# Residue replacements in a nanobody against Pectinatus YlqD

The target is the YlqD protein from Pectinatus: MDSITLQSPVTVKAKVTEKFKTDMLFNLKREIEKIDAEVSHIDKDMKQLLAEENNDMQRVSAMLQRMEEEKHKRLSYKENLNHKIADTEGLEIGAEVVQGTLQRLIEIKVGDMMPEIMNTELLVEDGKIIEMRA

The starting nanobody, numbered sequentially along its chain, is: EVKLVESGGGLVQPGGSLRLSCAASGRSIGLMPVGWYRQTPGKQRDLVAGIFILGTAIYGDSVKGRFTISRDNTKNTVYLQMNSLKPEDTAVYYCAASGGFGLDLADLDYWGQGTQVTVSS

The predicted pose of the binder on its target:
Amino acid sequence: MDSITLQSPVTVKAKVTEKFKTDMLFNLKREIEKIDAEVSHIDKDMKQLLAEENNDMQRVSAMLQRMEEEKHKRLSYKENLNHKIADTEGLEIGAEVVQGTLQRLIEIKVGDMMPEIMNTELLVEDGKIIEMRA
Amino acid sequence: EVKLVESGGGLVQPGGSLRLSCAASGRSIGLMPVGWYRQTPGKQRDLVAGIFILGTAIYGDSVKGRFTISRDNTKNTVYLQMNSLKPEDTAVYYCAASGGFGLDLADLDYWGQGTQVTVSS
Repeated sequence: MDSITLQSPVTVKAKVTEKFKTDMLFNLKREIEKIDAEVSHIDKDMKQLLAEENNDMQRVSAMLQRMEEEKHKRLSYKENLNHKIADTEGLEIGAEVVQGTLQRLIEIKVGDMMPEIMNTELLVEDGKIIEMRA
Repeated sequence: EVKLVESGGGLVQPGGSLRLSCAASGRSIGLMPVGWYRQTPGKQRDLVAGIFILGTAIYGDSVKGRFTISRDNTKNTVYLQMNSLKPEDTAVYYCAASGGFGLDLADLDYWGQGTQVTVSS
């Protein structure tokens, strides 16, 4: 046996750019606008339901509860998006954000220098691999 | 509440193809990093392919060139196109999403139930 194969981690990092932040914030804010419109529509529907005079009270109560649940889900999602906006705004240009770890297969043999073969990072900028660190 | 549902797994011969789908409900899948993971018995889940919020895709070495991850925001779905399948690709495949920016296992908040892919001669 002259060599063995093992798995070695590869860390993927994203470099924060002006484009990264701008695109992220645009996407997040656009989704909040959609949520605000949906909540406004739910509120309007609830007012109309309460104004109808010939509805069964049990049916009205069930419909209102469902509408409130739908509204609550959307407001909770909006809060999550606001947190993501704050996190994105807090990123410094040029910072590196760890994205995840992949596994690669490497072959090792007697005589190899362990530090040179065990550590790899990939840096991605605006969709391109711009650096590989070994 | 976010729910992820995988579909498209099955039995296929070596060299064949499958397309896995991960449909999301509750939140927009385009605003979360999404990864496909696979697991064989007795082993940890490994990231096979991931797609980040702004569209960058990454792949593990064993599937690069054969698998393609994609996203359709209008259907709120992420896909994994698997071509040139090998017996070594046999596993349960899971879709997972992160509430943050990355796909580290510790950051994954939402998981599907998994779909079995079996590649046998």

All structures and binding effects here are computed predictions, so experiments might show something different.

## Round 1: Leu54Gly

What happens when the nanobody's Leu54, in CDR2, becomes glycine?

Prediction: The replacement is strongly disfavored by the calculation. Leu54 rests against Phe20, Asp23 and Met24 on a target helix, whereas the glycine variant cannot be placed reliably. Removing the side chain probably uncovers a largely nonpolar patch and loosens the loop. The starting design remains the reference, the best design so far.

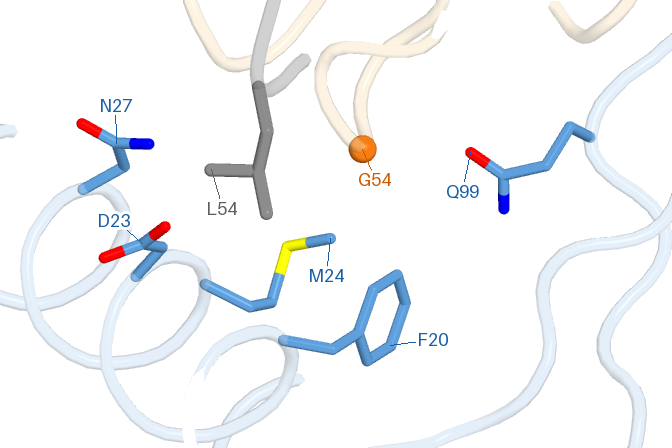
Leu54Gly beside target Phe20, Asp23 and Met24, with the old side chain in gray, the new residue in orange and target residues in blue. Throughout, dashed lines are the polar contacts of just the one model drawn; a bond that most other predictions lack is treated as absent in the text.

## Round 2: Gly99Ile/Asp104Gly

How does CDR3 respond to gaining a side chain at position 99 and losing one at 104?

Prediction: This variant is expected to be a weaker binder. In the reference, the backbone of Gly99 hydrogen-bonds to target Lys84, and Asp104 lies against target Gly100. The variant has no dependable binding geometry, and the effects of its two replacements cannot be separated. Neither is kept.

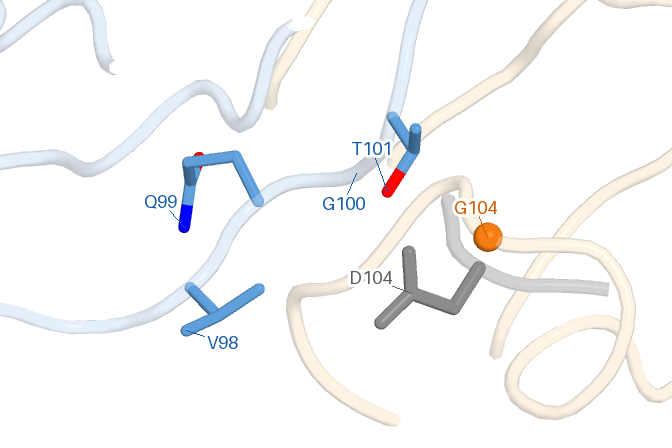
Asp104Gly, overlaid on the reference pose, near target Val98, Gln99, Gly100 and Thr101.

## Round 3: Gly99Glu

What does glutamate do in place of the nanobody's Gly99?

Prediction: The modelled interface improves. Glu99 makes the same backbone hydrogen bond to target Lys84 as glycine, so the contacts alone do not explain the gain. A negative side chain near the positive lysine plausibly adds electrostatic attraction. Gly99Glu becomes part of the reference.

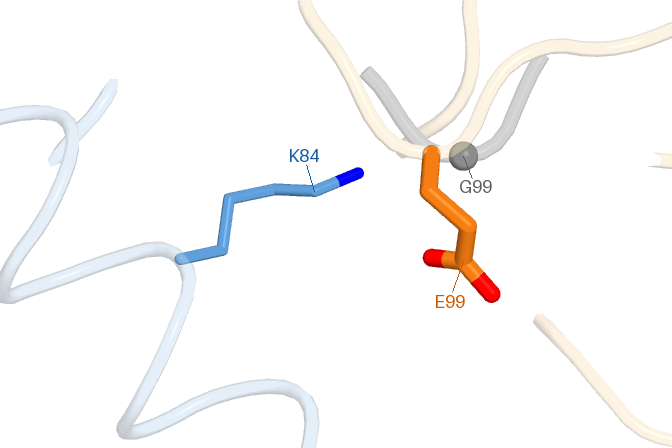
Gly99Glu next to target Lys84.

## Round 4: Met32Leu/Ile53Val

How do two conservative replacements fare together, Met32Leu in CDR1 and Ile53Val in CDR2?

Prediction: The pair is predicted to be harmful. Met32 only grazes target Lys84, while Ile53 sits against target Met24. Both positions stay hydrophobic, yet the variant yields no trustworthy pose from which to read new contacts. This round alone cannot assign the loss to either change, and the reference stands.

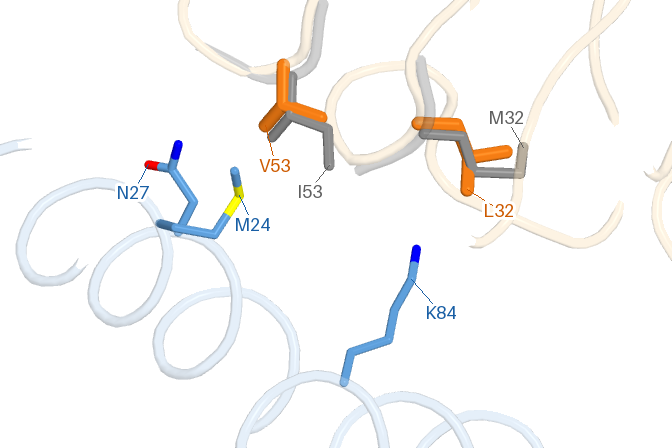
Met32Leu and Ile53Val with target Met24, Asn27 and Lys84.

## Round 5: Arg27Lys

What follows when Arg27 in CDR1 becomes lysine, another positive residue?

Prediction: A much weaker binder is expected. Arg27 lies against Tyr77 on a target helix, and with lysine the nanobody's placement becomes uncertain. Arginine's flat guanidinium group can spread over an aromatic ring as lysine's small amino group cannot, which may explain why keeping the charge is insufficient. Arg27 stays.

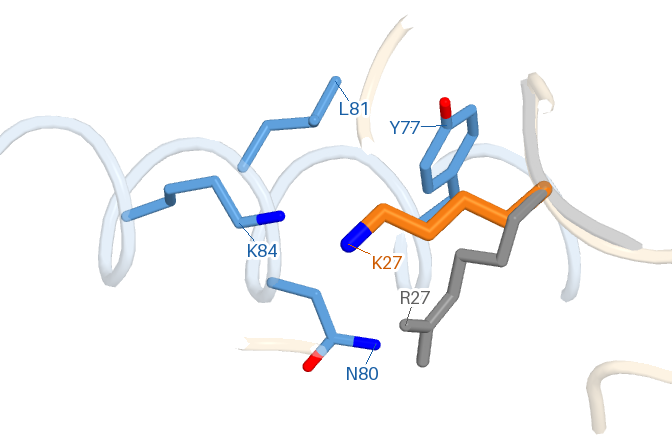
Arg27Lys, overlaid on the reference pose, near target Tyr77, Asn80, Leu81 and Lys84.

## Round 6: Ser28His/Leu103Tyr

What is the effect of aromatic rings at position 28 in CDR1 and position 103 in CDR3?

Prediction: The calculation heavily disfavors the pair, and it is dropped. Both original residues hydrogen-bond through their backbones, Ser28 to target Tyr77 and Leu103 to the backbone of target Gln99. No convincing complex emerges for the variant. Either larger side chain might push its backbone out of bonding position, but the two are not tested separately.

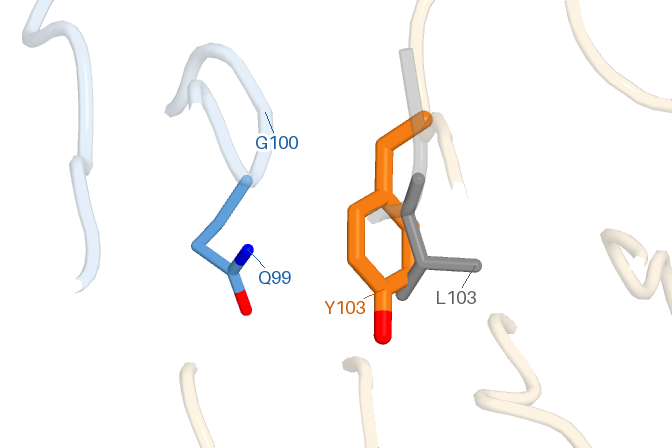
Leu103Tyr, superposed on the reference pose, beside target Gln99 and Gly100.

## Round 7: Leu54Trp

How does tryptophan compare with leucine at the nanobody's position 54?

Prediction: The modelled interface deteriorates sharply. Leucine's fit against target Phe20, Asp23 and Met24 gives way to an unresolved binding mode. Since glycine also fares badly, this patch appears to suit a medium-sized hydrophobic group, with too little room for an indole ring. The reference keeps Leu54.

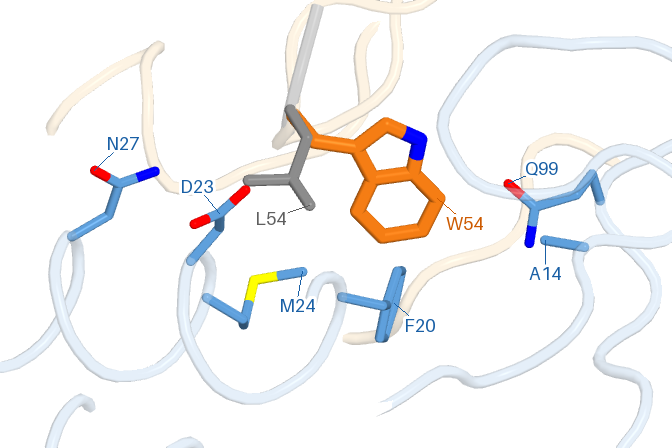
Leu54Trp, overlaid on the reference pose, among target residues including Phe20, Asp23 and Met24.

## Round 8: Asp104Asn

What comes of turning Asp104 in CDR3 into its neutral amide, asparagine?

Prediction: The replacement is predicted to be very harmful and is not kept. In the current reference, Asp104 only brushes target Val98, Gln99 and Gly100, yet the asparagine variant cannot be positioned with confidence. Such light contacts do not explain so large a loss.

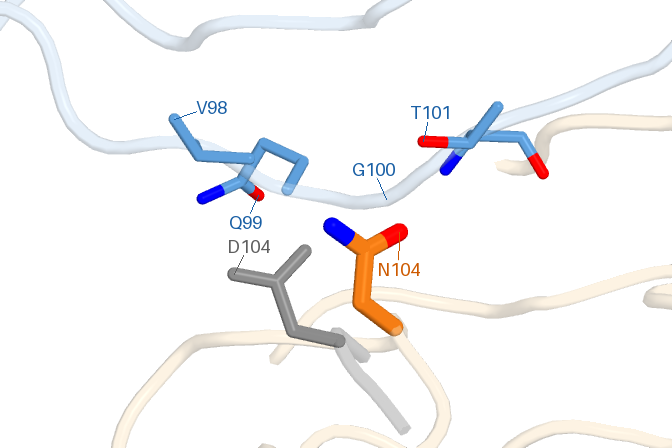
Asp104Asn, superposed on the reference pose, along target Val98 to Thr101.

## Round 9: Arg27Leu

How does a purely hydrophobic side chain fare at the nanobody's position 27?

Prediction: Leucine is strongly disfavored. The reference has arginine against target Tyr77, while the variant's contacts cannot be established. Leucine can pack against aromatic rings in general, but here it may lack the necessary reach and flat, charged tip. The reference is unchanged.

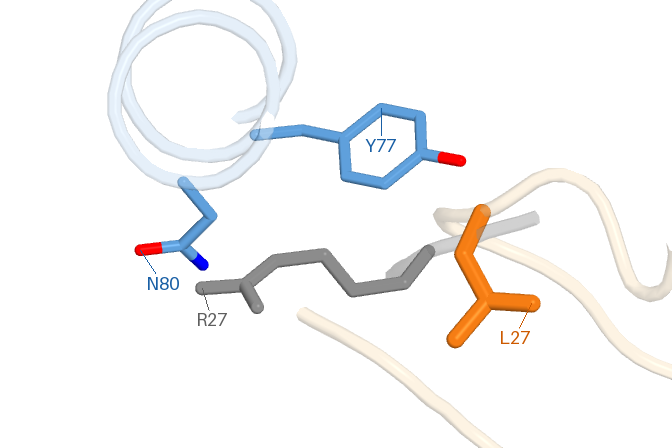
Arg27Leu near target Tyr77 and Asn80.

## Round 10: Arg27Glu

What if glutamate reverses the charge at the same CDR1 position?

Prediction: This variant is expected to bind far more weakly and is set aside. No reliable arrangement replaces the one with arginine on target Tyr77. Together, the lysine, leucine and glutamate results suggest that this site depends on arginine's combination of length, shape and charge.

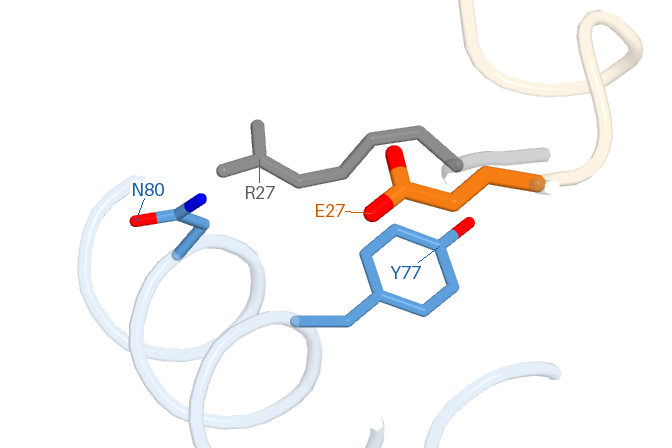
Arg27Glu near target Tyr77 and Asn80.

## Round 11: Ile53Val

What does Ile53Val in CDR2 do on its own?

Prediction: The calculation favors it, and it joins Gly99Glu in the reference. Valine touches target Met24 just as isoleucine does, so the contacts offer no clear cause. The smaller branched side chain may simply fit more comfortably. The loss in round 4 now points to Met32Leu, either by itself or in combination with valine.

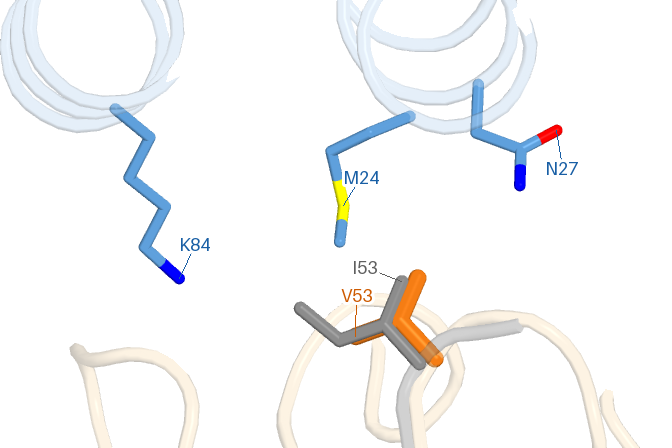
Ile53Val with target Met24, Asn27 and Lys84.

## Round 12: Leu31Ile/Ile58Met

What results from reshaping two hydrophobic side chains, Leu31 in CDR1 and Ile58 in CDR2?

Prediction: The modelled interface deteriorates. Leu31 meets target Asn27 and Glu31, whereas Ile31 keeps Asn27, loses Glu31 and reaches target Leu28, Tyr77 and Leu81. Met58 retains isoleucine's contact with target Leu102 and adds target Val12 and Gly100. The wider contacts might come at a cost in strain or side-chain freedom, but they do not reveal which replacement is responsible. Neither is carried forward.

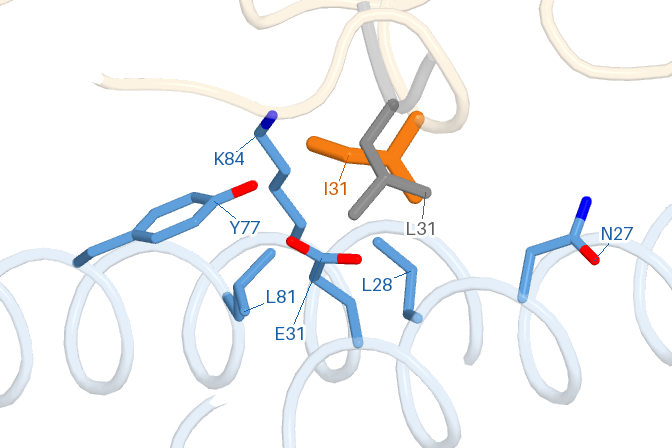
Leu31Ile among target Asn27, Leu28, Glu31, Tyr77, Leu81 and Lys84.

## Round 13: Leu54Gly/Phe101Leu

How does the nanobody fare with smaller residues at both position 54 in CDR2 and position 101 in CDR3?

Prediction: The combination is predicted to be very harmful, so the reference stands. Leu54 covers target Phe20, Asp23 and Met24. Phe101 nestles among target Met24, Asp87, Leu91 and Val97, and its backbone hydrogen-bonds to target Gln99. The variant has no well-defined placement. Because Leu54Gly is already damaging alone, this round says little about Phe101Leu.

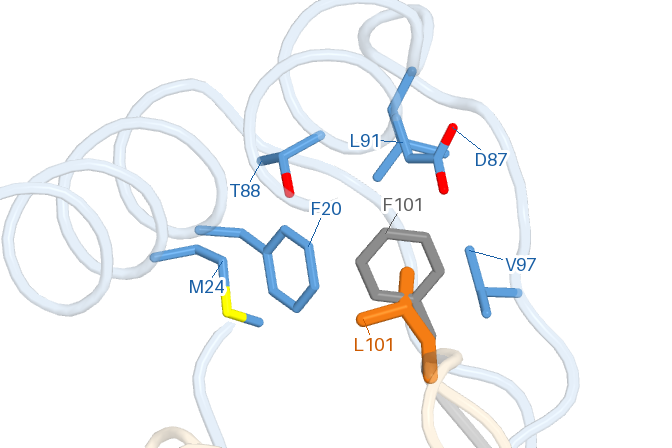
Phe101Leu, overlaid on the reference pose, with target residues including Met24, Asp87, Leu91 and Val97.

## Round 14: Phe101Gly

What happens when the nanobody's Phe101 becomes glycine?

Prediction: Binding is expected to be much weaker. Glycine could in principle keep the backbone hydrogen bond to target Gln99, but it has nothing to put between target Met24, Asp87, Leu91 and Val97. The calculation finds no credible pose, probably because this mostly hydrophobic pocket is left empty. Phe101 is retained.

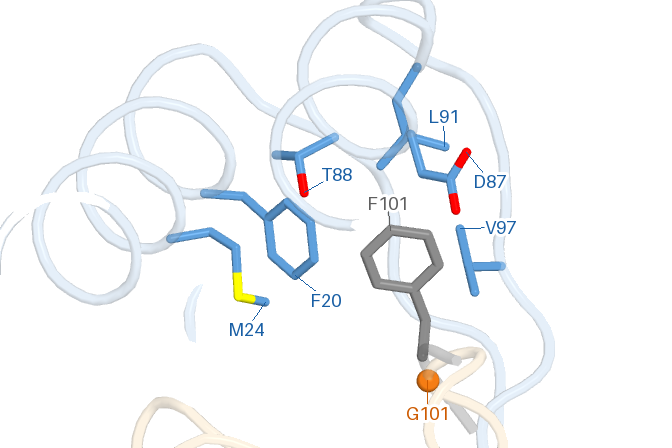
Phe101Gly, superposed on the reference pose, near target Met24, Asp87, Leu91 and Val97.

## Round 15: Phe52His

What is the effect of exchanging Phe52 in CDR2 for another ring, histidine?

Prediction: Histidine is heavily disfavored by the calculation and is not adopted. Phe52 leans on Gln99 in a target strand, while the variant's position on the target is uncertain. A smaller, more polar ring may cover the glutamine less well and cost more to remove from water.

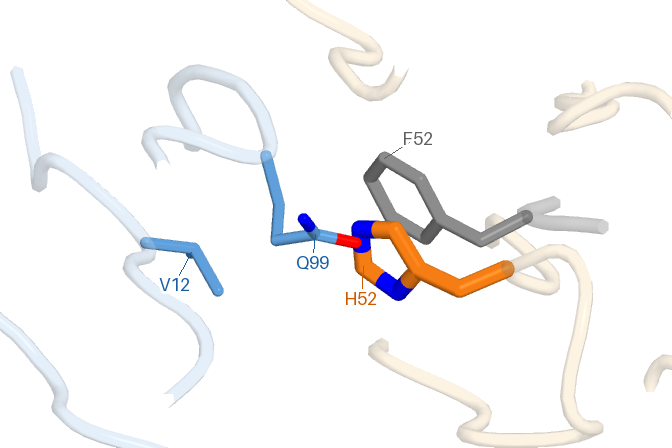
Phe52His beside target Val12 and Gln99.

## Round 16: Tyr59Leu/Asp104Thr

What follows from placing leucine at position 59 in CDR2 and threonine at position 104 in CDR3?

Prediction: The pair is predicted to be helpful, and both replacements enter the reference. Position 59 only skims target Leu102, before and after. Asp104, which by this stage hydrogen-bonds to the backbone of target Thr101, gives way to a threonine resting against target Val98. Threonine's methyl group may suit that nonpolar neighbor, although neither replacement is tested alone and so neither can take the credit.

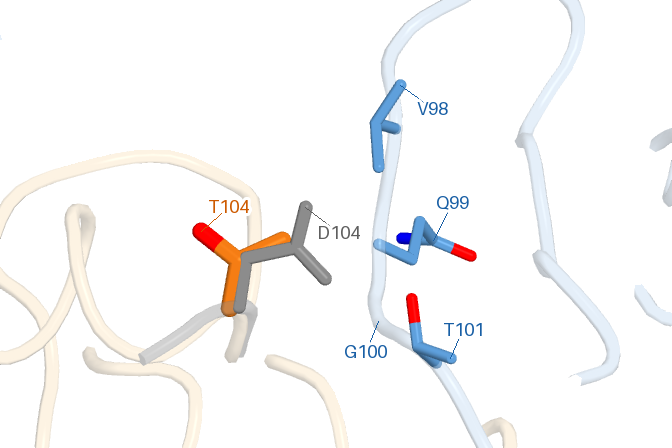
Asp104Thr along target Val98, Gln99, Gly100 and Thr101.

## Round 17: Thr104Trp

How does tryptophan compare with threonine at the nanobody's position 104?

Prediction: The modelled interface deteriorates greatly. Threonine sits against target Val98, but the tryptophan variant settles into no dependable pose. The large ring may crowd the target strand and disturb the neighboring backbone bond between the nanobody's Leu103 and target Gln99. Thr104 stays.

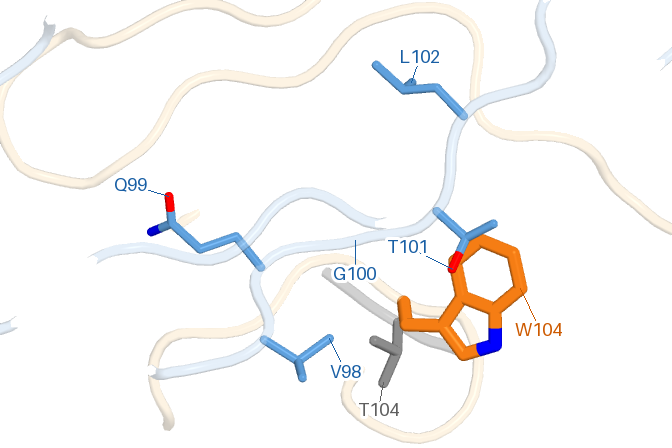
Thr104Trp, overlaid on the reference pose, along target Val98 to Leu102.

## Round 18: Phe101Leu

What does Phe101Leu in CDR3 do when the nanobody's Leu54 is left in place?

Prediction: A far weaker binder is expected, and the reference is unchanged. The phenyl ring contacts target Met24, Asp87, Leu91 and Val97, whereas the leucine variant cannot be placed reliably. Alongside the glycine result, this suggests that the pocket needs the size and flatness of the ring as well as its hydrophobicity.

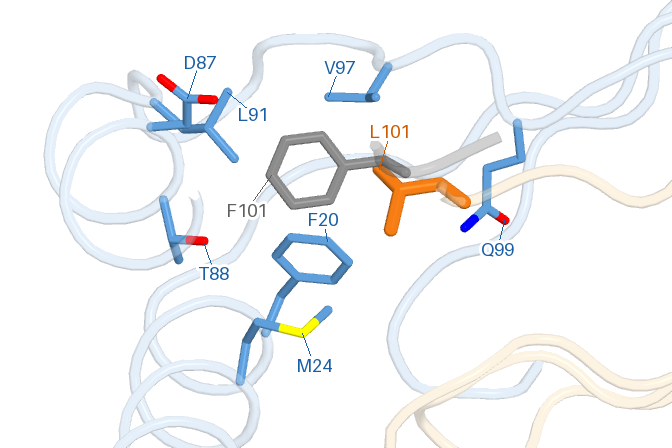
Phe101Leu among target residues including Met24, Asp87, Leu91 and Val97.

## Ile53Val/Tyr59Leu/Gly99Glu/Asp104Thr

The best design overall combines the replacements from rounds 3, 11 and 16. It is expected to be a much stronger binder than the starting nanobody, and its interface is modelled with moderate confidence.

Its sequence is: EVKLVESGGGLVQPGGSLRLSCAASGRSIGLMPVGWYRQTPGKQRDLVAGIFVLGTAILGDSVKGRFTISRDNTKNTVYLQMNSLKPEDTAVYYCAASEGFGLTLADLDYWGQGTQVTVSS

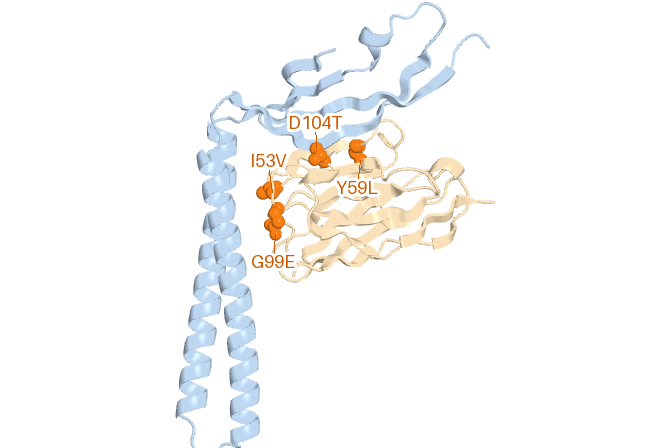
The whole final complex, with the target in pale blue, the nanobody in pale orange and the side chains that differ from the start as orange spheres.

## What this target wants from a binder

The predictions favor closely fitted hydrophobic side chains around target Met24: an aromatic ring at nanobody position 101, a medium-sized leucine at 54 and a compact valine at 53. Elsewhere on the helices, they favor arginine at 27 against target Tyr77 and glutamate at 99, which forms a salt bridge with target Lys84 in the final model.

Along the target's strands, the favored design sets Phe52 against target Gln99 and pairs the backbone of Leu103 with that same residue. A small threonine at 104, favored together with Leu59, meets target Val98. The nanobody's Leu47 and Ile58 cover target Leu102, and its Asp61 hydrogen-bonds to the backbones of target Gln103 and Leu105, though no round isolates these three positions.

The predictions argue against glycine or tryptophan at nanobody position 54, smaller residues at 101, histidine at 52, and asparagine or tryptophan at 104. They also disfavor every tested substitute for the nanobody's Arg27, even lysine. Neither chemical similarity nor a wider set of contacts is enough to ensure a better modelled interface with this target.